# Mutating an antibody Fv against an Actinomyces transcriptional regulator

The target was a helix-turn-helix transcriptional regulator from Actinomyces.

Target sequence: MMRASSASRPDLVLSALLVDQAEPWVTTTRRLARSGASAREAARALDWSERTLRRRMLKNFGYGYATLVRVERAHRARSLLQRGLSPADVSAMTGYADQSHLTREFARMVGVTPAQFSEAAKRSTLLPSGSSTVA

Starting Fv, with heavy chain (HC) and light chain (LC) each numbered sequentially: VH: EVKLVESGGGLVQPGGSLRLSCATSGFTFSDYHMAWVRQPPGKALEWLAFIERELEDSTTDYSASVKGRFTISRDNSQSILYLQMNTLRAEDSATYYCARGDFRNPEDVYWGQGTLVTVSA VL: QVLMTQTPLSLPVSLGDQASISCRSSQSLLLSPDTNGLEWYLQKPGQSPKLLIYKASNRASGVPDRFSGSGSGTDFTLKISRVEAEDLGVYYCFQDLFDYPTFGGGTKLEIK

The predicted pose of the binder on its target:
């Protein structure tokens, strides 16, 4: 008997990609997070209080702005790993302190380690019907 | 099944302290935001405090009515949510509920049964 | 701080009646042109609150179709087309879009 497991970790990068981009503040907020803007700076750019930004973030993303900054960094790392760059190179290019920092953060945001993701991505390019998810 | 059980309510004098607990089961506690909401007898629900999941460093926030007097915290290893209530006042008398939050999907919000706190001289 | 004003505070009905409950917010609850971040809860006697309506008009799973929500911006209405005994209790509107989440003052639906 196979059941859908609730034990799989959420893919926060995928969650961010699924947020409805038709709302202008969502696109603006993701851009601010990618640039490394603080929550205060992002709230000011939206003409919101930081608490309102937090509520809107939780309602639409399921997490806060500070987490979105971490998610957007992991998204860039994921893209570079898909292109075949090594975790060491990806860490240096995406502003993680070191490869251990990348590994912990990537696993938290994506649900698998960079090495696991790279191996799955290589297998996916060898098979025509590769998986659409890393986790 | 998701289960939330509050405890620790009781009678306390003004100025006193009390710690409420919310024992949880049926989900991975550390993956969820948690909250406390209260309801004075015969009155409206009032949101009190919120604590984010472990991934978000368990960041907290409070309503103005309790900020500085109440502290929300969580023990992710034991799957327990806490509310430390200090400097209690008569207006803090209420039933206190814990809740599991999923703000993207409001249908996945779960509430406990509540625990009664009475602050009287 | 967003104020949520419900009317009436008490709504006595006979079973089978239509009931209508209003909620007004001090700020617009629009998320997008067609979407409002307004929720309705029912708290039956001795129970914790249960979600009825989200995004102003969407019924939660298991909620009978006699419940309907409407409104936009700052003015919202919950209607019950034929009140049943299980519908008795206190109804709250709720917002979670601004600084502090806030509930309305409640509307008690009770038998005449």
């Amino acid at each position: 008997m196979m059941r859908a497991s609730s034990a799989s970790r959420p893919d926060l990068v995928l969650s961010a990609l699924l947020v409805d981009q038709a709302e202008p503040w969502v696109t603006t907020t993701r851009r601010l997070a990618r640039s490394g803007a603080s929550a205060r700076e992002a709230a000011r750019a939206l003409d919101w209080s930081e608490r309102t930004l937090r509520r809107r973030m939780l309602k639409n993303f399921g997490y806060g702005y500070a987490t979105l900054v971490r998610v957007e960094r992991a998204h860039r790392a994921r893209s570079l790993l898909q292109r075949g760059l090594s975790p060491a190179d990806v860490s240096a290019m995406t502003g993680y302190a070191d490869q251990s920092h990348l590994t912990r953060e990537f696993a938290r945001m994506v649900g698998v380690t960079p090495a696991q993701f790279s191996e799955a991505a290589k297998r996916s390019t060898l098979l025509p019907s590769g998986s659409s998810t890393v986790a | 099944e998701v289960k939330l059980v509050e405890s620790g309510g009781g009678l306390v004098q003004p100025g006193g302290s009390l710690r409420l607990s919310c024992a949880t089961s049926g989900f991975t506690f550390s993956d969820y935001h948690m909250a406390w909401v209260r309801q004075p007898p015969g009155k409206a629900l009032e949101w009190l405090a919120f604590i984010e999941r472990e991934l978000e460093d368990s960041t907290t926030d409070y309503s103005a009515s309790v900020k500085g007097r109440f502290t929300i915290s969580r023990d992710n290893s034991q799957s327990i949510l806490y509310l430390q209530m200090n400097t209690l006042r008569a207006e803090d008398s209420a039933t206190y509920y814990c809740a599991r939050g999923d703000f993207r999907n409001p249908e996945d919000v779960y509430w406990g049964q509540g625990t009664l706190v009475t602050v009287s001289a | 701080q967003v104020l949520m004003t419900q009317t009436p505070l008490s709504l006595p009905v006979s079973l089978g009646d239509q009931a209508s409950i209003s909620c007004r917010s001090s700020q617009s609850l629009l998320l997008s042109p067609d979407t409002n971040g307004l929720e309705w809860y029912l708290q039956k006697p001795g129970q914790s609150p249960k979600l009825l309506i989200y995004k102003a008009s969407n019924r939660a799973s298991g909620v009978p179709d006699r419940f309907s929500g409407s409104g936009s911006g700052t003015d919202f209405t919950l209607k019950i087309s034929r009140v049943e005994a299980e519908d008795l209790g206190v109804y709250y509107c709720f917002q979670d879009l601004f600084d502090y989440p806030t509930f309305g003052g409640g509307t008690k639906l009770e038998i005449k």

All structures and binding outcomes described here were computed, not measured.

## 1. LC D96Y

LC D96Y, in CDR-L3, scored below the starting Fv, which remained the template for further mutation. The aspartate had formed a salt bridge with target R55 and rested against K59. The mutant could not be docked reliably, but a bulky, neutral ring probably suited these basic neighbors poorly.

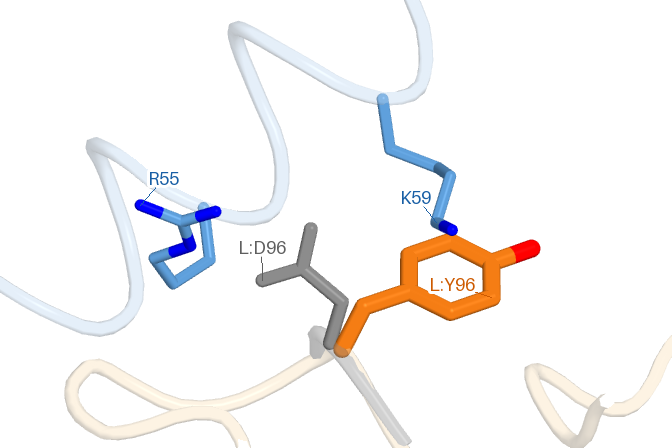
LC D96Y near target R55 and K59, with the old side chain gray, the new one orange and target residues blue. Only one of the repeated predictions is pictured each time, with dashes for its possible hydrogen bonds; the text goes by what most predictions agree on, which may be fewer bonds.

## 2. HC F103Y and LC F98N

The calculation favored HC F103Y with LC F98N, and both entered the template. In CDR-H3, tyrosine kept phenylalanine's contact with target L58. In CDR-L3, asparagine traded packing against target T52 for a hydrogen bond to R56, which also bonded to the LC L30 backbone. These bonds may have outweighed losses such as the salt bridge from LC E39 to target K59, though neither mutation could be credited alone.

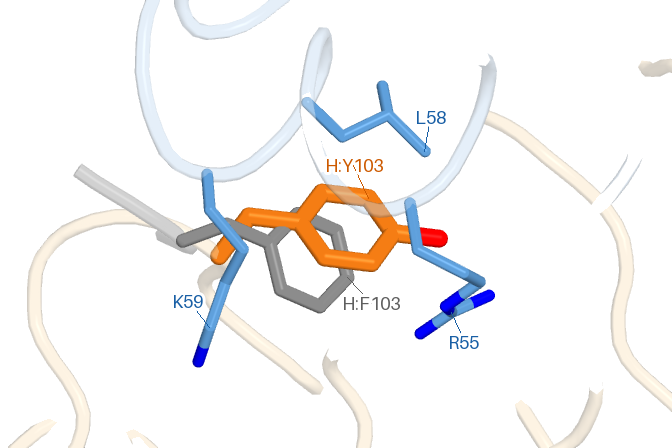
HC F103Y beside target R55, L58 and K59.

## 3. HC E56P and LC N98D

Together, HC E56P and LC N98D were predicted to be harmful and were dropped. The CDR-H2 glutamate had hydrogen-bonded to target T67 and the G64 backbone, which proline's side chain cannot do. In a shifted pose, proline lay against target L12, R108 and M109, while LC D98 bonded to target T52 instead of R56.

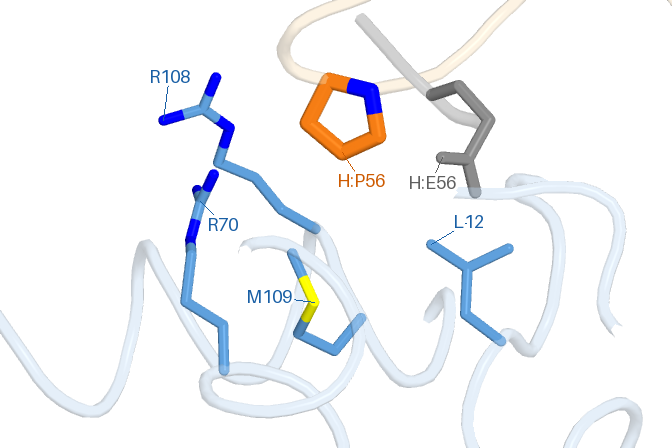
HC E56P with target L12, R70, R108 and M109.

## 4. HC L55K

HC L55K scored far below the template. This CDR-H2 leucine had made a hydrophobic contact with target L12, and the mutant had no dependable placement. Lysine presumably brought unwelcome positive charge to a greasy patch beside target R108.

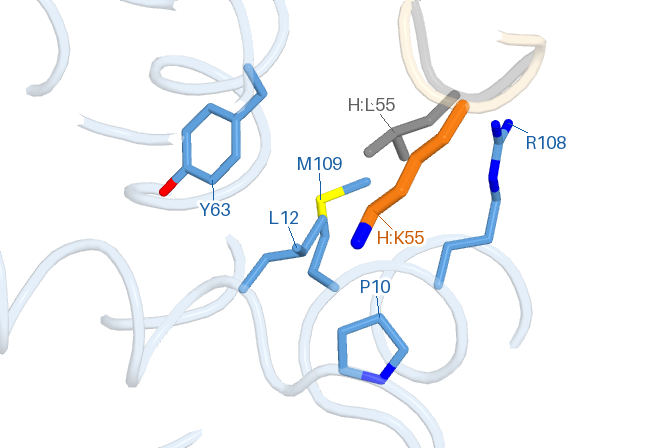
HC L55K among target P10, L12, Y63, R108 and M109.

## 5. HC L55S and LC L31E

The pairing of HC L55S with LC L31E was disfavored. Serine gave up target L12 and only grazed T67, R70 and R108. In CDR-L1, position 31 stayed at the fringe of target K59 and N60. Lost hydrophobic contact was a plausible cause, although the two effects were not separated.

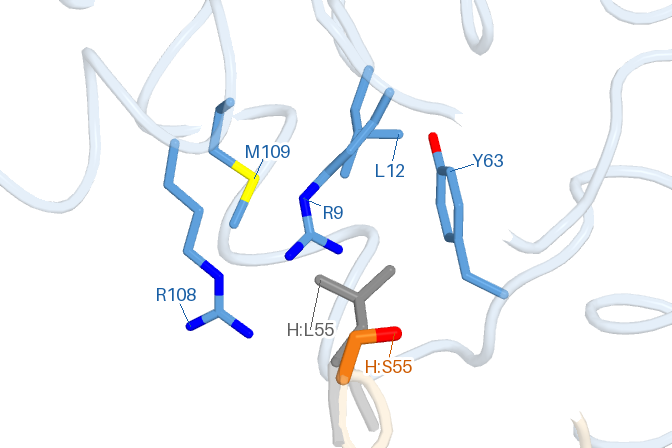
HC L55S near target R9, L12, Y63, R108 and M109.

## 6. HC E52S

HC E52S was predicted to be helpful and joined the template. The CDR-H2 glutamate had formed a salt bridge with target R54, whereas serine made no lasting contact. The Fv shifted, bringing HC H33 and F50 against target L58 and letting the HC L55 backbone hydrogen-bond to target R70. A smaller side chain may have allowed a fit worth more than the salt bridge.

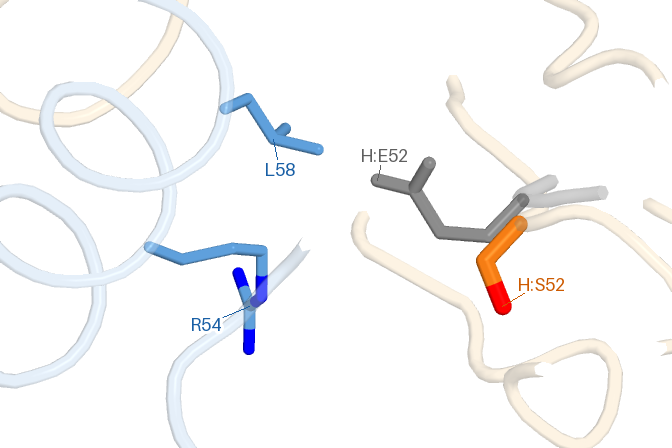
HC E52S beside target R54 and L58.

## 7. HC R104P

The calculation disfavored HC R104P. Arginine had stretched from CDR-H3 across target N60, F61 and G62, but proline found no stable partner, perhaps for lack of reach or flexibility. As the pose moved, HC D102 gained a salt bridge to target K59, while HC L55 lost contacts with target R70 and R108.

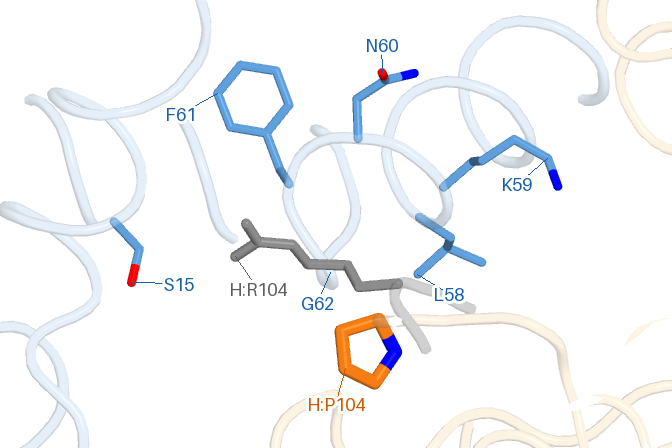
HC R104P with target N60, F61, G62 and nearby residues.

## 8. LC L31P

LC L31P scored below the template. Leucine had leaned on target K59, while proline met W25 and W48 in an altered pose. HC D57 gained a salt bridge to target R108, but HC H33 left target L58 and HC L55 left target R70 and M109. These distant losses may have outweighed the gains.

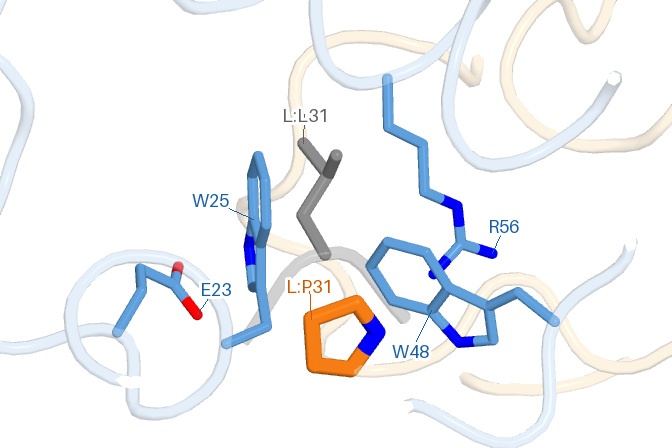
LC L31P near target E23, W25, W48 and R56.

## 9. HC D57E and LC Y100N

HC D57E plus LC Y100N was predicted to be very harmful. The CDR-H2 aspartate had only brushed target R70, and the CDR-L3 tyrosine had lain against target R51. Without a trustworthy model of the mutant complex, the damage could not be assigned to either the longer acid or the missing ring.

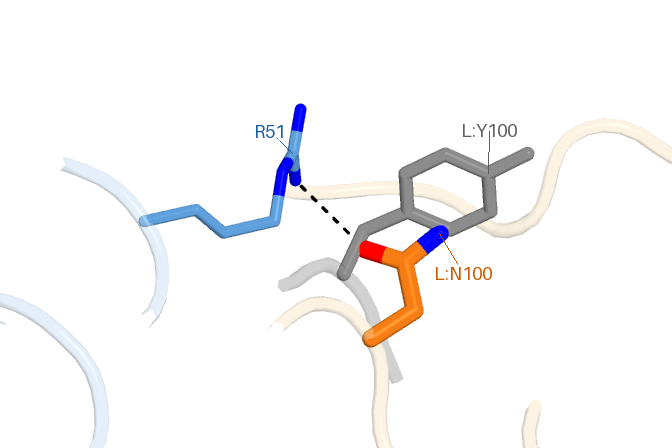
LC Y100N beside target R51.

## 10. HC Y103H and LC L97D

HC Y103H with LC L97D scored about level with the template and was not kept. Tyrosine had hydrogen-bonded to target R55 and touched L58 and K59; histidine, in a shifted pose, met F61 and G62. In CDR-L3, aspartate replaced leucine's packing against target R56 with a backbone hydrogen bond and added a salt bridge to K59. Lost CDR-H2 contacts with target T67, R70 and M109 may have offset these gains.

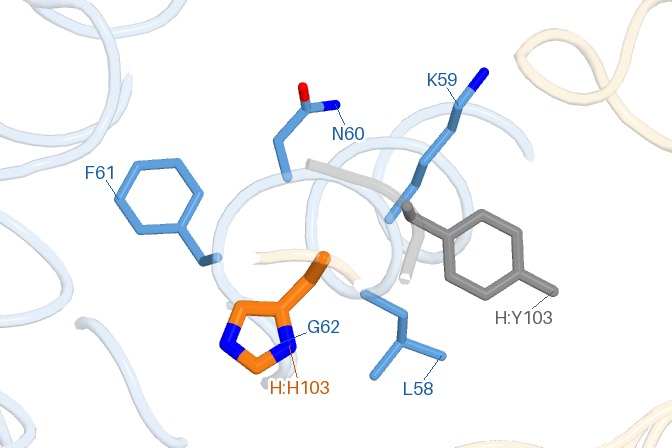
HC Y103H alongside target L58 through G62.

## 11. HC R104M

HC R104M scored above the template and was carried forward. Methionine gave up target N60 but retained F61 and G62. A flexible, nonpolar chain likely suited the phenylalanine ring, keeping the reach that proline lacked while removing positive charge near a basic surface.

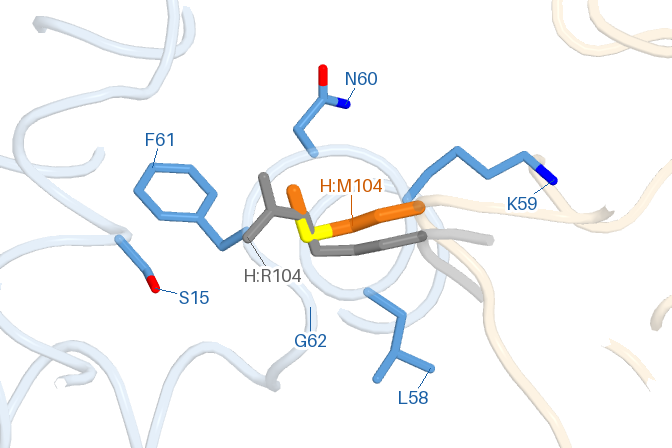
HC R104M with target N60, F61, G62 and nearby residues.

## 12. LC L31P

On the updated template, LC L31P was predicted to be harmless but no improvement, and it was left out. The side chain again moved from target K59 to W48. This time LC D96 gained a salt bridge to target R55, and the LC L97 backbone bonded to target R56, possibly in compensation. The mutation's cost apparently depended on its background.

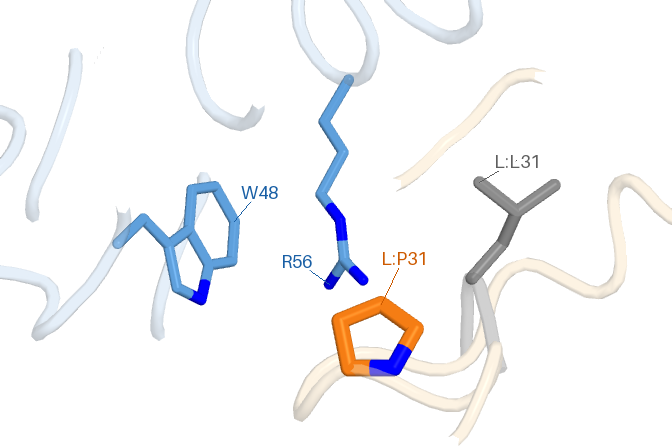
LC L31P near target W48 and R56.

## 13. HC S30G and LC S28R

The calculation was indifferent to HC S30G with LC S28R, so the template stood. In CDR-H1, neither serine nor glycine engaged the target. The CDR-L1 serine had skimmed target R56, and arginine held no persistent contact. Both positions seemed too peripheral to matter much.

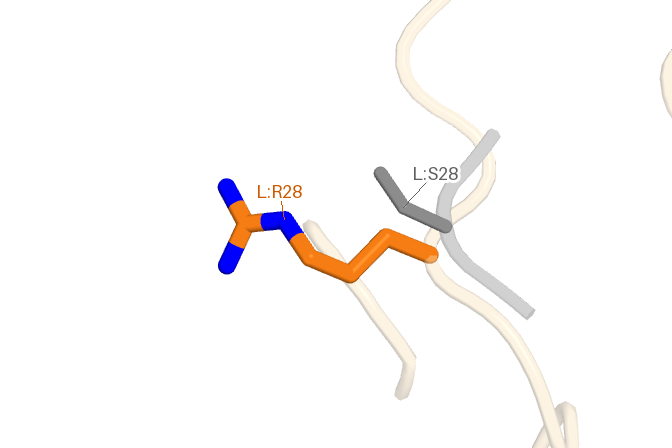
LC S28R, with no target residue close enough to draw.

## 14. HC D57S

HC D57S was strongly disfavored. In this template the aspartate formed a salt bridge with target R70, which neutral serine could not replace. Its neighbors suffered too: HC L55 lost target R70 and M109, and HC E56 lost its packing against target T67. The acid appeared to hold this stretch of CDR-H2 in place.

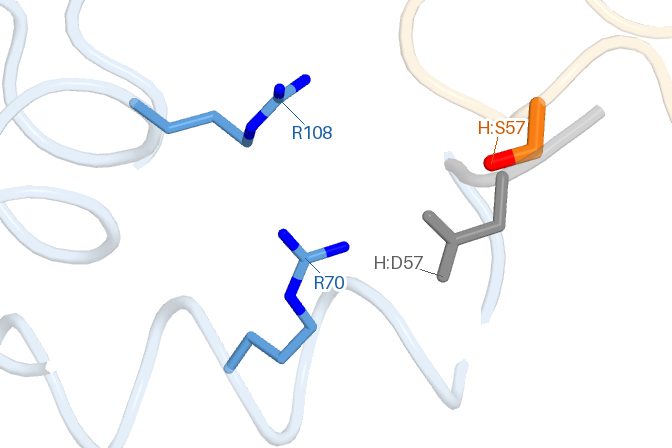
HC D57S beside target R70 and R108.

## 15. HC E56L and LC D96E

The mutant carrying HC E56L and LC D96E scored far below the template. HC E56 had hydrogen-bonded to target T67 and the G64 backbone, and LC D96 had paired with target K59. No reliable pose emerged. Leucine's side chain cannot form those bonds, and a longer acid may have fitted poorly, so either mutation could have been responsible.

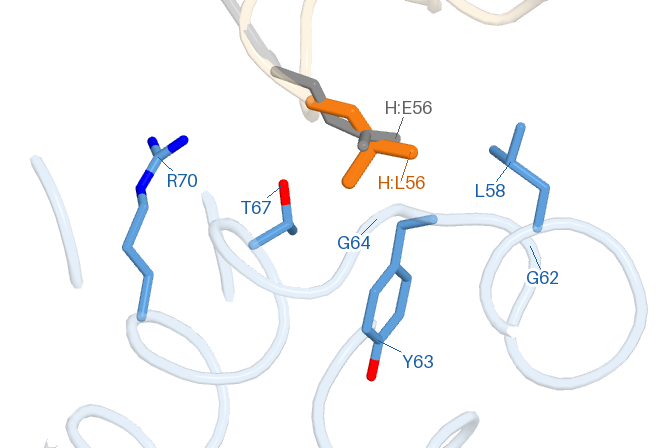
HC E56L near target Y63, G64, T67 and R70.

## 16. HC E54W

HC E54W was predicted to be highly harmful. The CDR-H2 glutamate had made only glancing contact with target R108, and the mutant could not be placed with confidence. The contacts did not explain so large an effect, though added bulk or lost long-range attraction might have contributed.

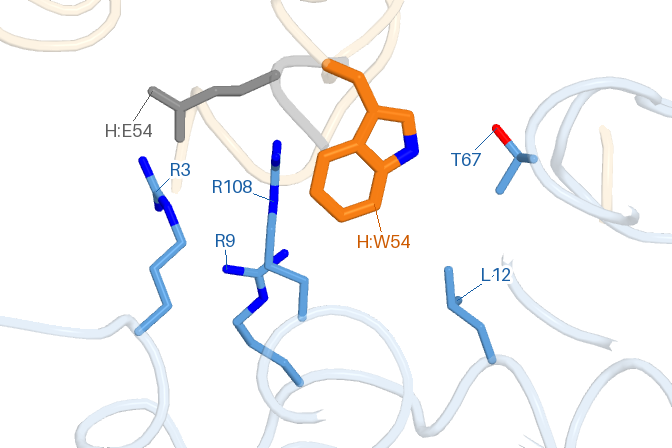
HC E54W among target R3, R9, L12, T67 and R108.

## What the predictions favored

The best design was mutant 11, which carried HC E52S, F103Y and R104M with LC F98N. It scored far above the starting Fv, and its interface was modelled with confidence.

Final sequence: VH: EVKLVESGGGLVQPGGSLRLSCATSGFTFSDYHMAWVRQPPGKALEWLAFISRELEDSTTDYSASVKGRFTISRDNSQSILYLQMNTLRAEDSATYYCARGDYMNPEDVYWGQGTLVTVSA VL: QVLMTQTPLSLPVSLGDQASISCRSSQSLLLSPDTNGLEWYLQKPGQSPKLLIYKASNRASGVPDRFSGSGSGTDFTLKISRVEAEDLGVYYCFQDLNDYPTFGGGTKLEIK

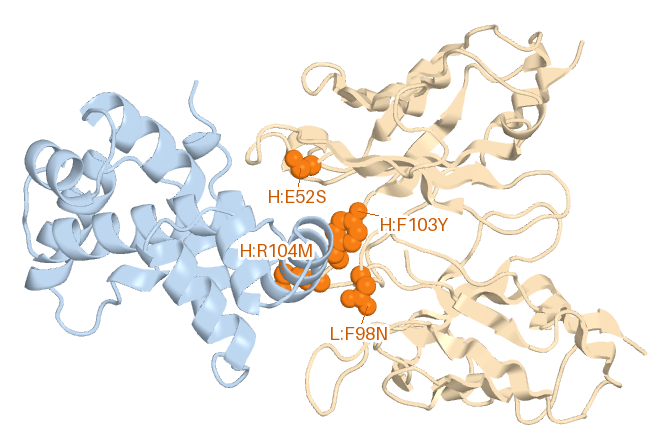
The final complex, with the target pale blue, the Fv pale orange and the mutated side chains as orange spheres.

The predictions favored a binder that met this basic target with well-placed acids and covered its nonpolar patches. CDR-H2 was especially sensitive. It did best with leucine at HC 55 against target L12 and M109, glutamate at HC 56 bonding to target G64 and T67, and aspartate at HC 57 facing target R70. Not every acid helped: at HC 52, a small serine was preferred to a salt bridge.

HC H33, F50 and Y103 supplied rings around target L58, and a flexible, nonpolar side chain at HC 104 suited target F61 and G62. The favored light chain offered acids at LC 39 and 96 to target K59, asparagine at LC 98 to target R56, and tyrosine at LC 100 to target R51. LC 39 was never varied, however, and HC 56, HC 103, LC 98 and LC 100 changed only in double mutants.

The calculations argued against positive charge at HC 55, loss of the acid at HC 57, large aromatics at HC 54 or LC 96, and proline at HC 104.